# Substitutions in a nanobody against the SLX1 GIY-YIG domain

The target is the GIY-YIG domain of the structure-specific endonuclease subunit SLX1 homolog from Drosophila sechellia.

Target sequence: HFYGVYLLCSQSLDPRYRGKCYVGFTVNPKRRIRQHNLGCDFGGARKTSRKGPWLMVMIVHGFPNNTVALQFEWAWQQPSLSTRLKM

Starting nanobody, numbered sequentially along the chain: DVQLVESGGGLVQPGGSLRLSCAASGRTFSTLSFGWFRQAPGKEREFVVAIFRSGITLDAVSLEGRFTISRDNAKNTVYLQINSLRPEDTAVYYCASGESVDILLAIFPESWDYWGQGTLVTVSS

Here is the predicted structure of the unmutated complex.
Amino acid sequence: HFYGVYLLCSQSLDPRYRGKCYVGFTVNPKRRIRQHNLGCDFGGARKTSRKGPWLMVMIVHGFPNNTVALQFEWAWQQPSLSTRLKM
Amino acid sequence: DVQLVESGGGLVQPGGSLRLSCAASGRTFSTLSFGWFRQAPGKEREFVVAIFRSGITLDAVSLEGRFTISRDNAKNTVYLQINSLRPEDTAVYYCASGESVDILLAIFPESWDYWGQGTLVTVSS
Repeated sequence: HFYGVYLLCSQSLDPRYRGKCYVGFTVNPKRRIRQHNLGCDFGGARKTSRKGPWLMVMIVHGFPNNTVALQFEWAWQQPSLSTRLKM
Repeated sequence: DVQLVESGGGLVQPGGSLRLSCAASGRTFSTLSFGWFRQAPGKEREFVVAIFRSGITLDAVSLEGRFTISRDNAKNTVYLQINSLRPEDTAVYYCASGESVDILLAIFPESWDYWGQGTLVTVSS
């Protein structure tokens, strides 16, 4: 049972988007990166639509259940709470 | 402080597999997080994979899941299983450790307190 929290980095040539990051949760990383790169009309996210192509650069996994993984995703999206991520 | 000794490096053929070991001593093993980095000639030290004291793992996705870290608390040893070896995997592989490693900063060598001497993996071309 795979529970992954991942970081995407935009590889867009558009300076507004190049280097932009997105944190997400998935049980299927290969499917999820494909969805992001196809856009929100094809299962991707609104915040990643039209800002691609996206590269999944790192993934954190090994969580005991999806609840702990989702708590980690939330904490990663809140940089001021980074002390919760020292594990 | 903490002593880390890597072993298991050597010459391997493309498509093969290799298991590196990192023996840790000097502090209670269960309080430590561990990472593997590698450095090819003329390149910067590159993050490979990490396992934290919680058991949570961080992967560099560009390595396509070919690198698996594990820990054996009974033997005070961390392993790196490398599968589907390629010539570009040729590098010195380093074990790193720390007690307070921030998961989001673990990809940076500066986040790690203790380092082994490295073990050379050569993949024939």

Every structure and every effect on binding described here is a computational prediction, not a measurement.

## D102Y

Binder Asp102, in CDR3, rests against target Lys86. What happens when a large aromatic tyrosine replaces it?

Prediction: Binding is expected to stay about the same. Tyr102 reaches target Thr83 and Arg84 as well as Lys86, and binder Phe52 meets target Met87. More contact does not guarantee a better design, and Asp102 stays.

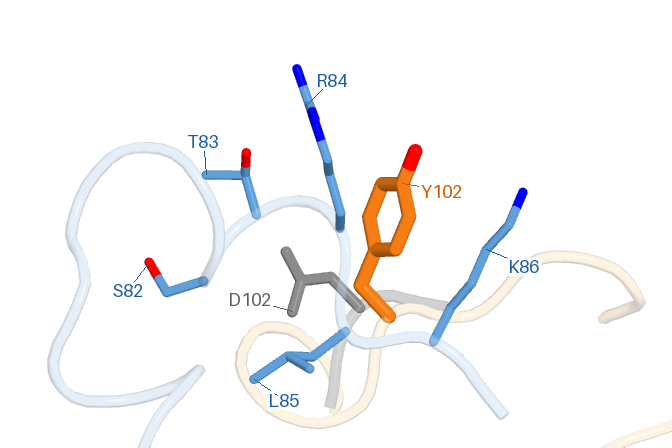
D102Y, with the old side chain in gray, the new one in orange and target Ser82 through Lys86 in blue. These views use one predicted model apiece and draw its polar contacts as dashes; the text follows the consensus of the predictions, so the two can differ.

## S54Y and S100F

Binder Ser54 in CDR2 grazes target Met87, and Ser100 in CDR3 grazes target Lys86. How do two aromatic rings fare in their place?

Prediction: The variant ties with the starting design in silico and is set aside. Tyr54 lies against target Met87, which Phe100 only brushes. Binder Thr57 trades packing for a hydrogen bond at target His61, and binder Leu58 loses target Val60, so gains and losses may cancel.

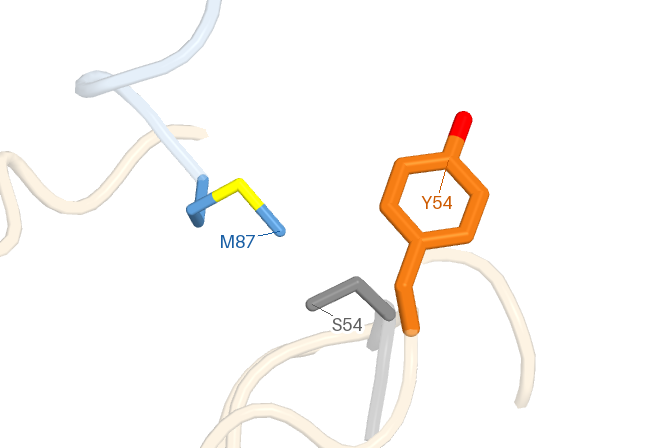
S54Y beside target Met87.

## L105R

Binder Leu105, in CDR3, has no lasting contact with the target. Does an arginine here matter?

Prediction: The variant outperforms the starting design in silico, and L105R is carried forward. Arg105 makes no steady contact either, so the contacts do not explain the gain.

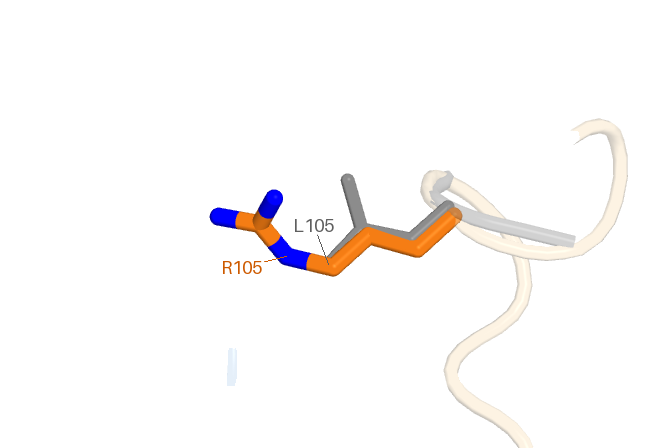
L105R, with no target residue near enough to draw.

## F52I and I56T

In the binder's CDR2, Phe52 touches target Met87, while Ile56 touches target Phe63 and Met87. What follows when they become isoleucine and threonine?

Prediction: The pair is expected to hurt badly and is dropped. The variant cannot be placed on the target with confidence, so its contacts are unknown. Smaller side chains, one of them polar, may cover this hydrophobic patch poorly.

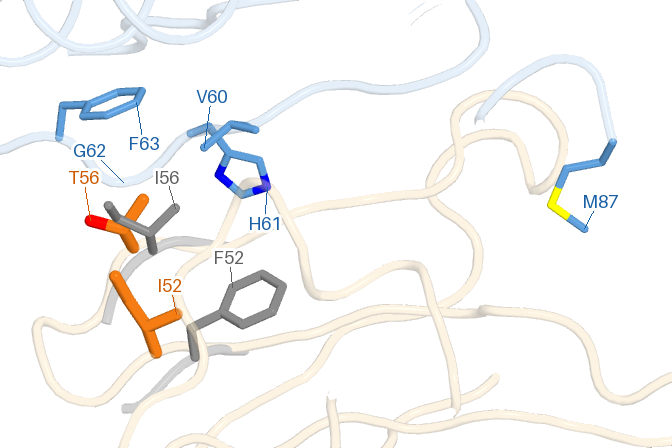
F52I and I56T near target Val60, His61, Gly62, Phe63 and Met87.

## T57M

Binder Thr57, in CDR2, leans on target His61 and shares a backbone hydrogen bond with it. What does methionine do here?

Prediction: T57M is predicted to stabilize the complex and joins the best design so far. Both contacts persist, with none added. Perhaps the longer, flexible side chain fits the histidine ring better.

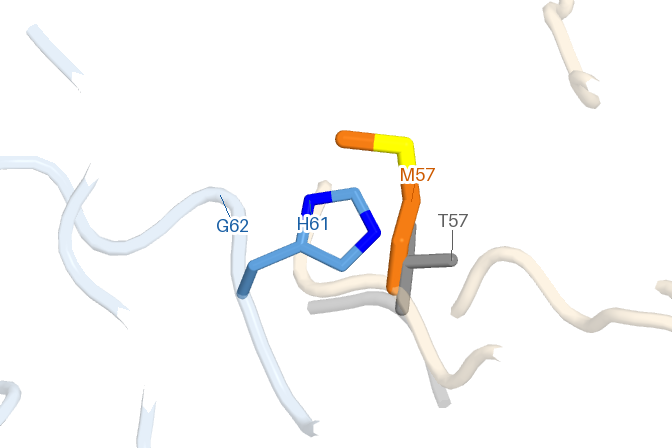
T57M beside target His61 and Gly62.

## V101I

Binder Val101, in CDR3, has no consistent partner on the target at this stage. Does isoleucine's extra carbon register?

Prediction: Computed binding hardly moves, and valine stays. Ile101 also finds no steady partner, while binder Leu104 loses contact with target Leu85.

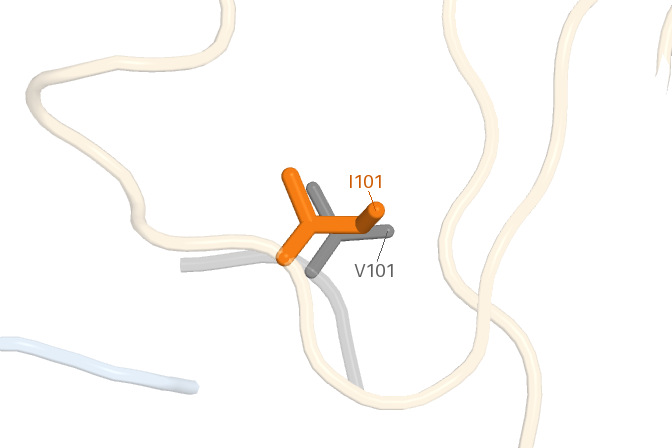
V101I, with no target residue within drawing range.

## S54N and L104I

Binder Ser54 currently lacks a steady contact, whereas Leu104 in CDR3 sits against target Phe72, Trp76 and Leu85. What comes of asparagine at 54 with isoleucine at 104?

Prediction: Together they are expected to help, and both are kept. Asn54 meets target Met87, and Ile104 holds target Trp76 and Leu85 but loses Phe72. Binder Ser33 gains a hydrogen bond to the target Met87 backbone, binder Phe52 touches that residue, and binder Ile103 reaches target Leu85. The target's C-terminal loop seems better seated, though either substitution could be responsible.

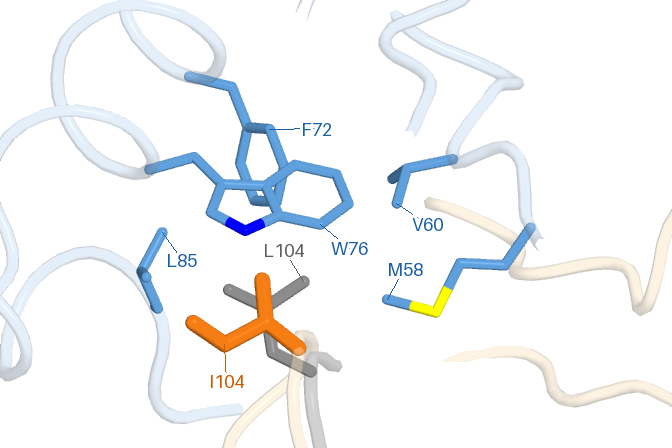
L104I among target Met58, Val60, Phe72, Trp76 and Leu85.

## S33L

Binder Ser33, in CDR1, now hydrogen-bonds to the backbone of target Met87. How does leucine compare?

Prediction: It underperforms in silico, so serine remains. Leu33 touches target Met87, but its side chain cannot hydrogen-bond. Binder Arg53 and Ile56 gain contacts with that methionine, while binder Asn54 loses its packing there and Val101 its backbone bond. A small polar residue probably positions the target loop better.

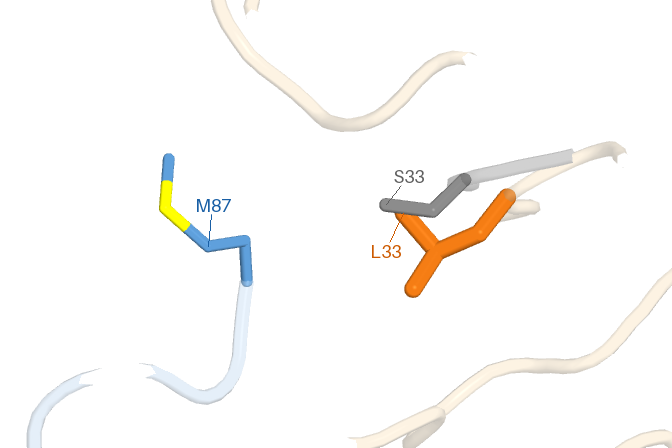
S33L next to target Met87.

## R53L and I103F

Binder Arg53, in CDR2, lies against target Met87. Binder Ile103, in CDR3, nestles among target Val60, Phe72, Leu85 and Met87 and bonds backbone to backbone with Leu85. What if they become leucine and phenylalanine?

Prediction: The pair is predicted to destabilize the complex strongly and is discarded. Leu53 has no steady contact. Phe103 reaches target Trp76 but gives up Met87 and the backbone bond, and binder Ser33 and Asn54 also lose target Met87. The ring may be too bulky, although the loss of Arg53 could matter as much.

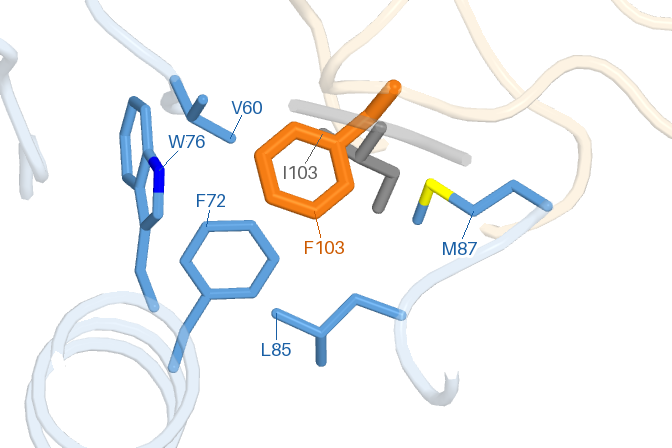
I103F among target Val60, Phe72, Trp76, Leu85 and Met87.

## D59G and D102R

Binder Asp59, in CDR2, pairs its backbone with target Ile59 and both touches and hydrogen-bonds to target His61. Binder Asp102 contacts target Lys86. What is the effect of glycine at 59 and arginine at 102?

Prediction: The variant underperforms by a wide margin in silico, and neither substitution is kept. Gly59 retains only the backbone pairing, and Arg102 switches to the backbone of target Ser82. Binder Ser33, Arg53 and Val101 lose target Met87. Giving up the histidine contact is one plausible cause.

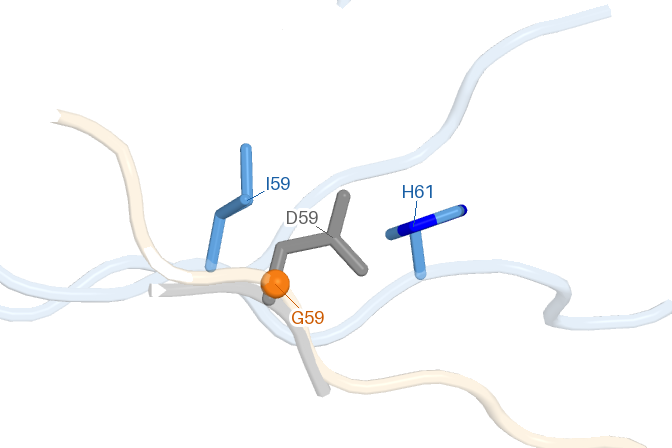
D59G opposite target Ile59 and His61.

## R53F and N54M

Binder Arg53 and Asn54 both rest on target Met87. How do the hydrophobic residues phenylalanine and methionine do there?

Prediction: They are expected to hurt and are not adopted. Both still touch target Met87, so the contacts offer no clear reason.

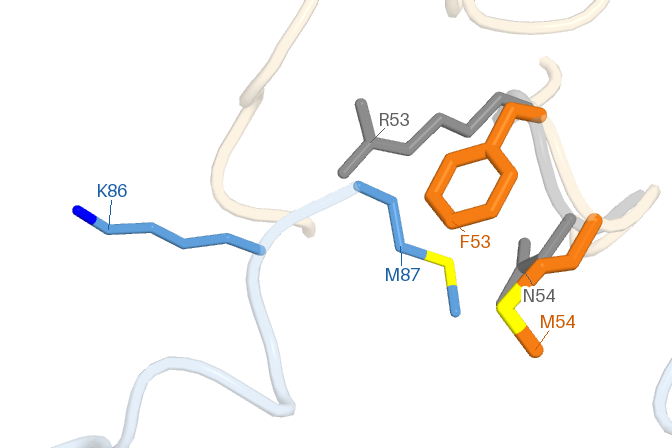
R53F and N54M near target Lys86 and Met87.

## S100R and D102N

Binder Ser100 skims target Lys86 and Met87, and binder Asp102 rests against that lysine. What do arginine at 100 and asparagine at 102 bring?

Prediction: This variant outperforms the best design so far in silico and replaces it. Arg100 skims the same residues, Asn102 only brushes target Leu85 and Lys86, and binder Ile104 gains target Phe72. CDR3 may settle better into the hydrophobic surface, but the credit cannot be divided.

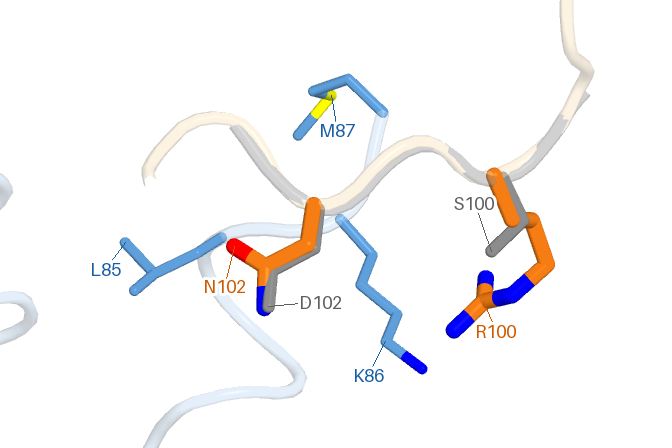
S100R and D102N near target Leu85, Lys86 and Met87.

## I56L

Binder Ile56 touches target Phe63. Does its isomer leucine change anything?

Prediction: Modelled binding is essentially level, and Ile56 stays. Leu56 spreads across target Val60, Gly62, Phe63 and Phe72 without clear benefit, suggesting that either hydrophobic shape will serve.

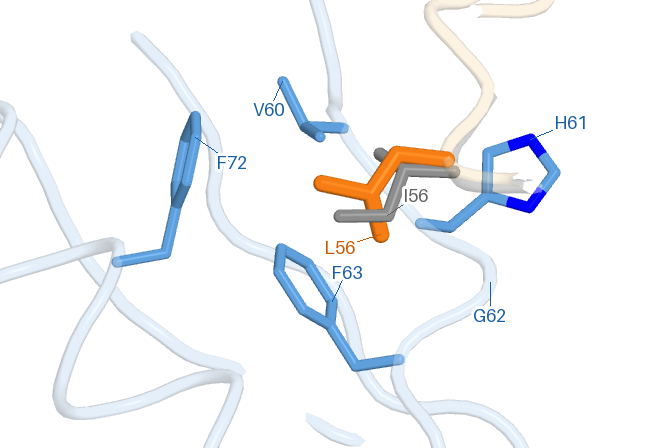
I56L near target Val60, His61, Gly62, Phe63 and Phe72.

## S33M and R100W

Binder Ser33 bonds to the backbone of target Met87, while binder Arg100 lightly touches target Lys86 and Met87. What happens with methionine and tryptophan, respectively?

Prediction: The substitutions are predicted to destabilize the complex greatly, and both are dropped. Neither new residue holds a steady contact. Binder Arg53 and Val101 lose target Met87, and binder Ile104 loses target Leu85. As with S33L, the missing hydroxyl is a suspect, though tryptophan may contribute.

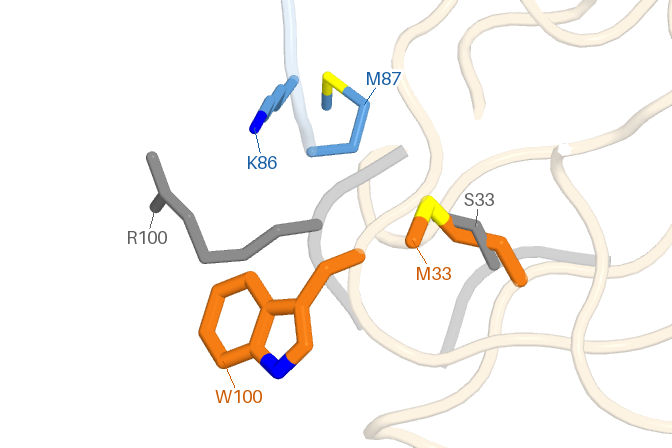
S33M and R100W near target Lys86 and Met87.

## L58M and V101E

Binder Leu58, in CDR2, covers target Met58 and Val60, and binder Val101 shares a backbone hydrogen bond with target Met87. How does methionine at 58 fare with glutamate at 101?

Prediction: In silico the variant underperforms severely and is set aside. The new methionine keeps leucine's partners. Glu101 touches target Met87 without the backbone bond, and binder Ser33, Phe52 and Arg53 all lose that residue. This pattern points toward the glutamate without proving it responsible.

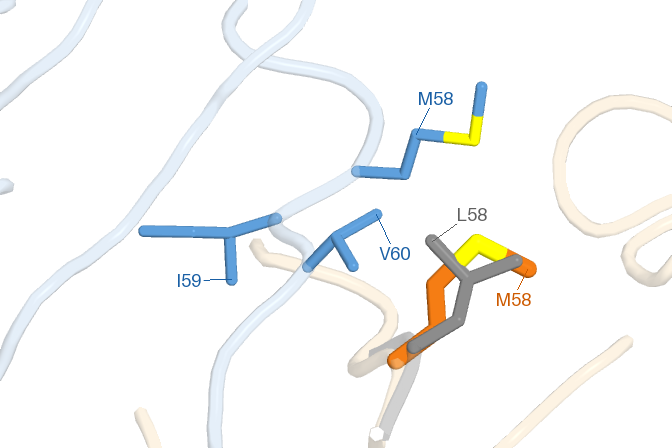
L58M against target Met58, Ile59 and Val60.

## R100S and I104L

Binder Arg100 grazes target Lys86 and Met87, and binder Ile104 contacts target Phe72, Trp76 and Leu85. What if both return to their starting residues?

Prediction: The double reversal is expected to hurt, so Arg100 and Ile104 stay. Both positions keep the same partners, leaving the loss unexplained by contacts. Charge at 100 or branching at 104 may matter.

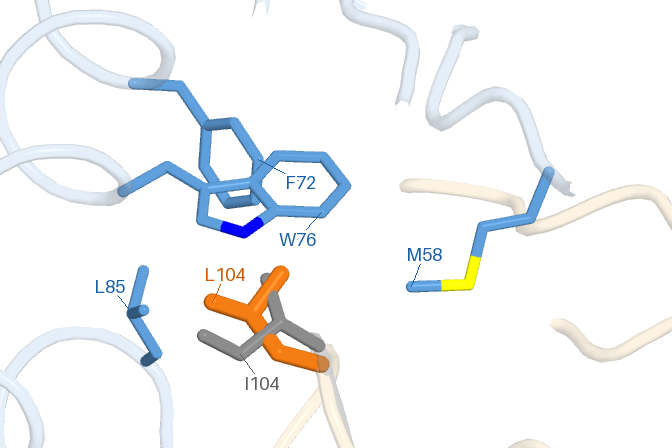
I104L among target Met58, Phe72, Trp76 and Leu85.

## D59W

Binder Asp59 holds target Ile59 through the backbone and target His61 through packing and a hydrogen bond. What does tryptophan make of this site?

Prediction: It is predicted to destabilize the complex sharply and is rejected. Trp59 keeps those contacts and adds packing against target Phe2 and Ile59, while binder Asn102 bonds to the backbone of target Thr83. The contacts alone do not account for the loss; a compact acidic group may suit the histidine better.

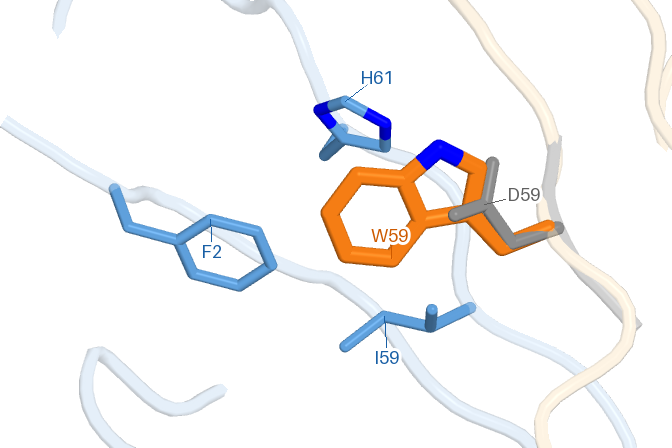
D59W beside target Phe2, Ile59 and His61.

## D59V

Valine is nonpolar but much nearer to aspartate in size. How does it do at binder position 59, where aspartate meets target Ile59 and His61?

Prediction: D59V is expected to hurt greatly, and Asp59 remains. The backbone bond survives and binder Asn102 again bonds to target Thr83, but contact with target His61 disappears. Backbone pairing is apparently not enough without the carboxylate.

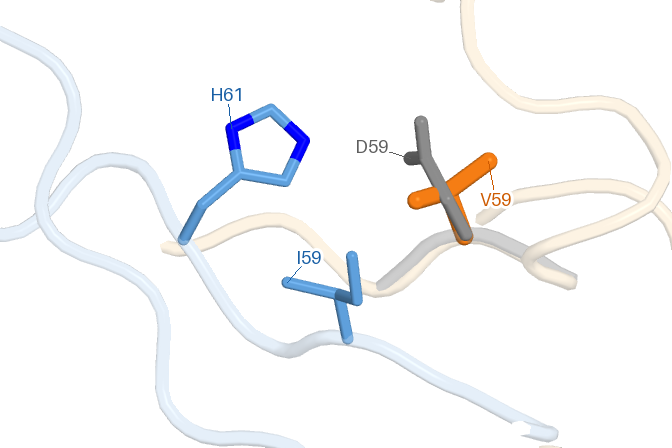
D59V opposite target Ile59 and His61.

## N102M

Binder Asn102 makes only glancing contact with target Leu85 and Lys86. What does methionine change?

Prediction: The variant underperforms heavily in silico, so Asn102 stays. Met102 settles against target Lys86, while binder Ser33, Phe52 and Arg53 lose target Met87. Methionine may draw the target loop out of place. Size alone is an unlikely cause, since tyrosine is tolerated here in the starting design.

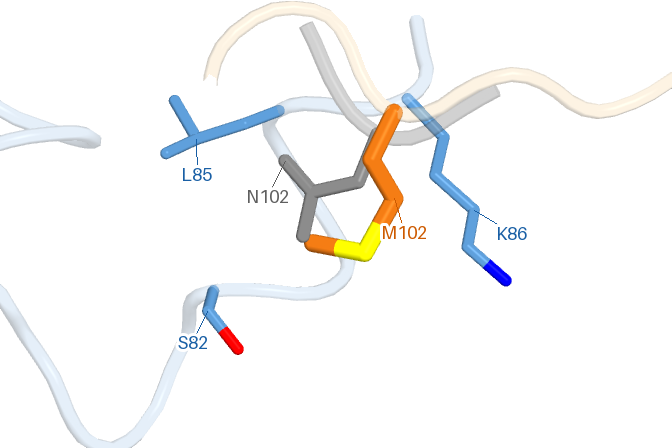
N102M near target Ser82, Leu85 and Lys86.

## What this target wants from a binder

The best design overall carries S54N, T57M, S100R, D102N, L104I and L105R. It far outperforms the starting design in silico, and its interface is predicted with confidence.

Final sequence: DVQLVESGGGLVQPGGSLRLSCAASGRTFSTLSFGWFRQAPGKEREFVVAIFRNGIMLDAVSLEGRFTISRDNAKNTVYLQINSLRPEDTAVYYCASGERVNIIRAIFPESWDYWGQGTLVTVSS

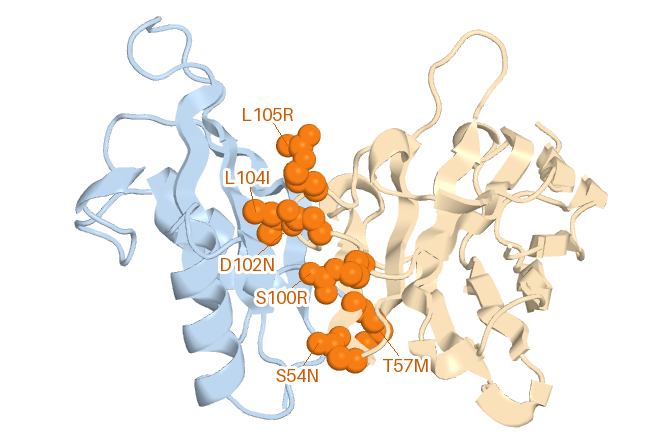
The whole final complex, with the target in pale blue, the binder in pale orange and the substituted side chains as orange spheres.

Along the target strand from Met56 to His61, the predictions favor backbone pairing by binder Met57, Asp59 and framework Val61. Methionine is preferred to threonine at 57, and aspartate is strongly preferred to tryptophan or valine at 59. Binder Ile56, Leu58 and Ile107 supply hydrophobic cover around this strand.

On the hydrophobic surface formed by target Val60, Phe72, Trp76 and Leu85, they favor branched aliphatic side chains, the binder's Ile103 and Ile104. Nearby, the favored binder has polar or positive residues in Arg100, Asn102 and Arg105, although these make little or no direct contact.

Around target Met87, they favor a small hydrogen-bonding serine at binder position 33, the backbone bond from Val101, and packing by Phe52, Arg53 and Asn54. Met87 ends the modelled target chain, so this site could differ in the full protein.

The predictions argue against replacing binder Asp59, putting large hydrophobic residues at 33 or using methionine at 102. Less certainly, because these substitutions come in pairs, they disfavor hydrophobic residues at 53, smaller ones at 52 and 56, glutamate at 101 and phenylalanine at 103. Overall, they favor preserving the hydrogen bonds and packing around target His61 and Met87 over adding bulk to touch more of the target.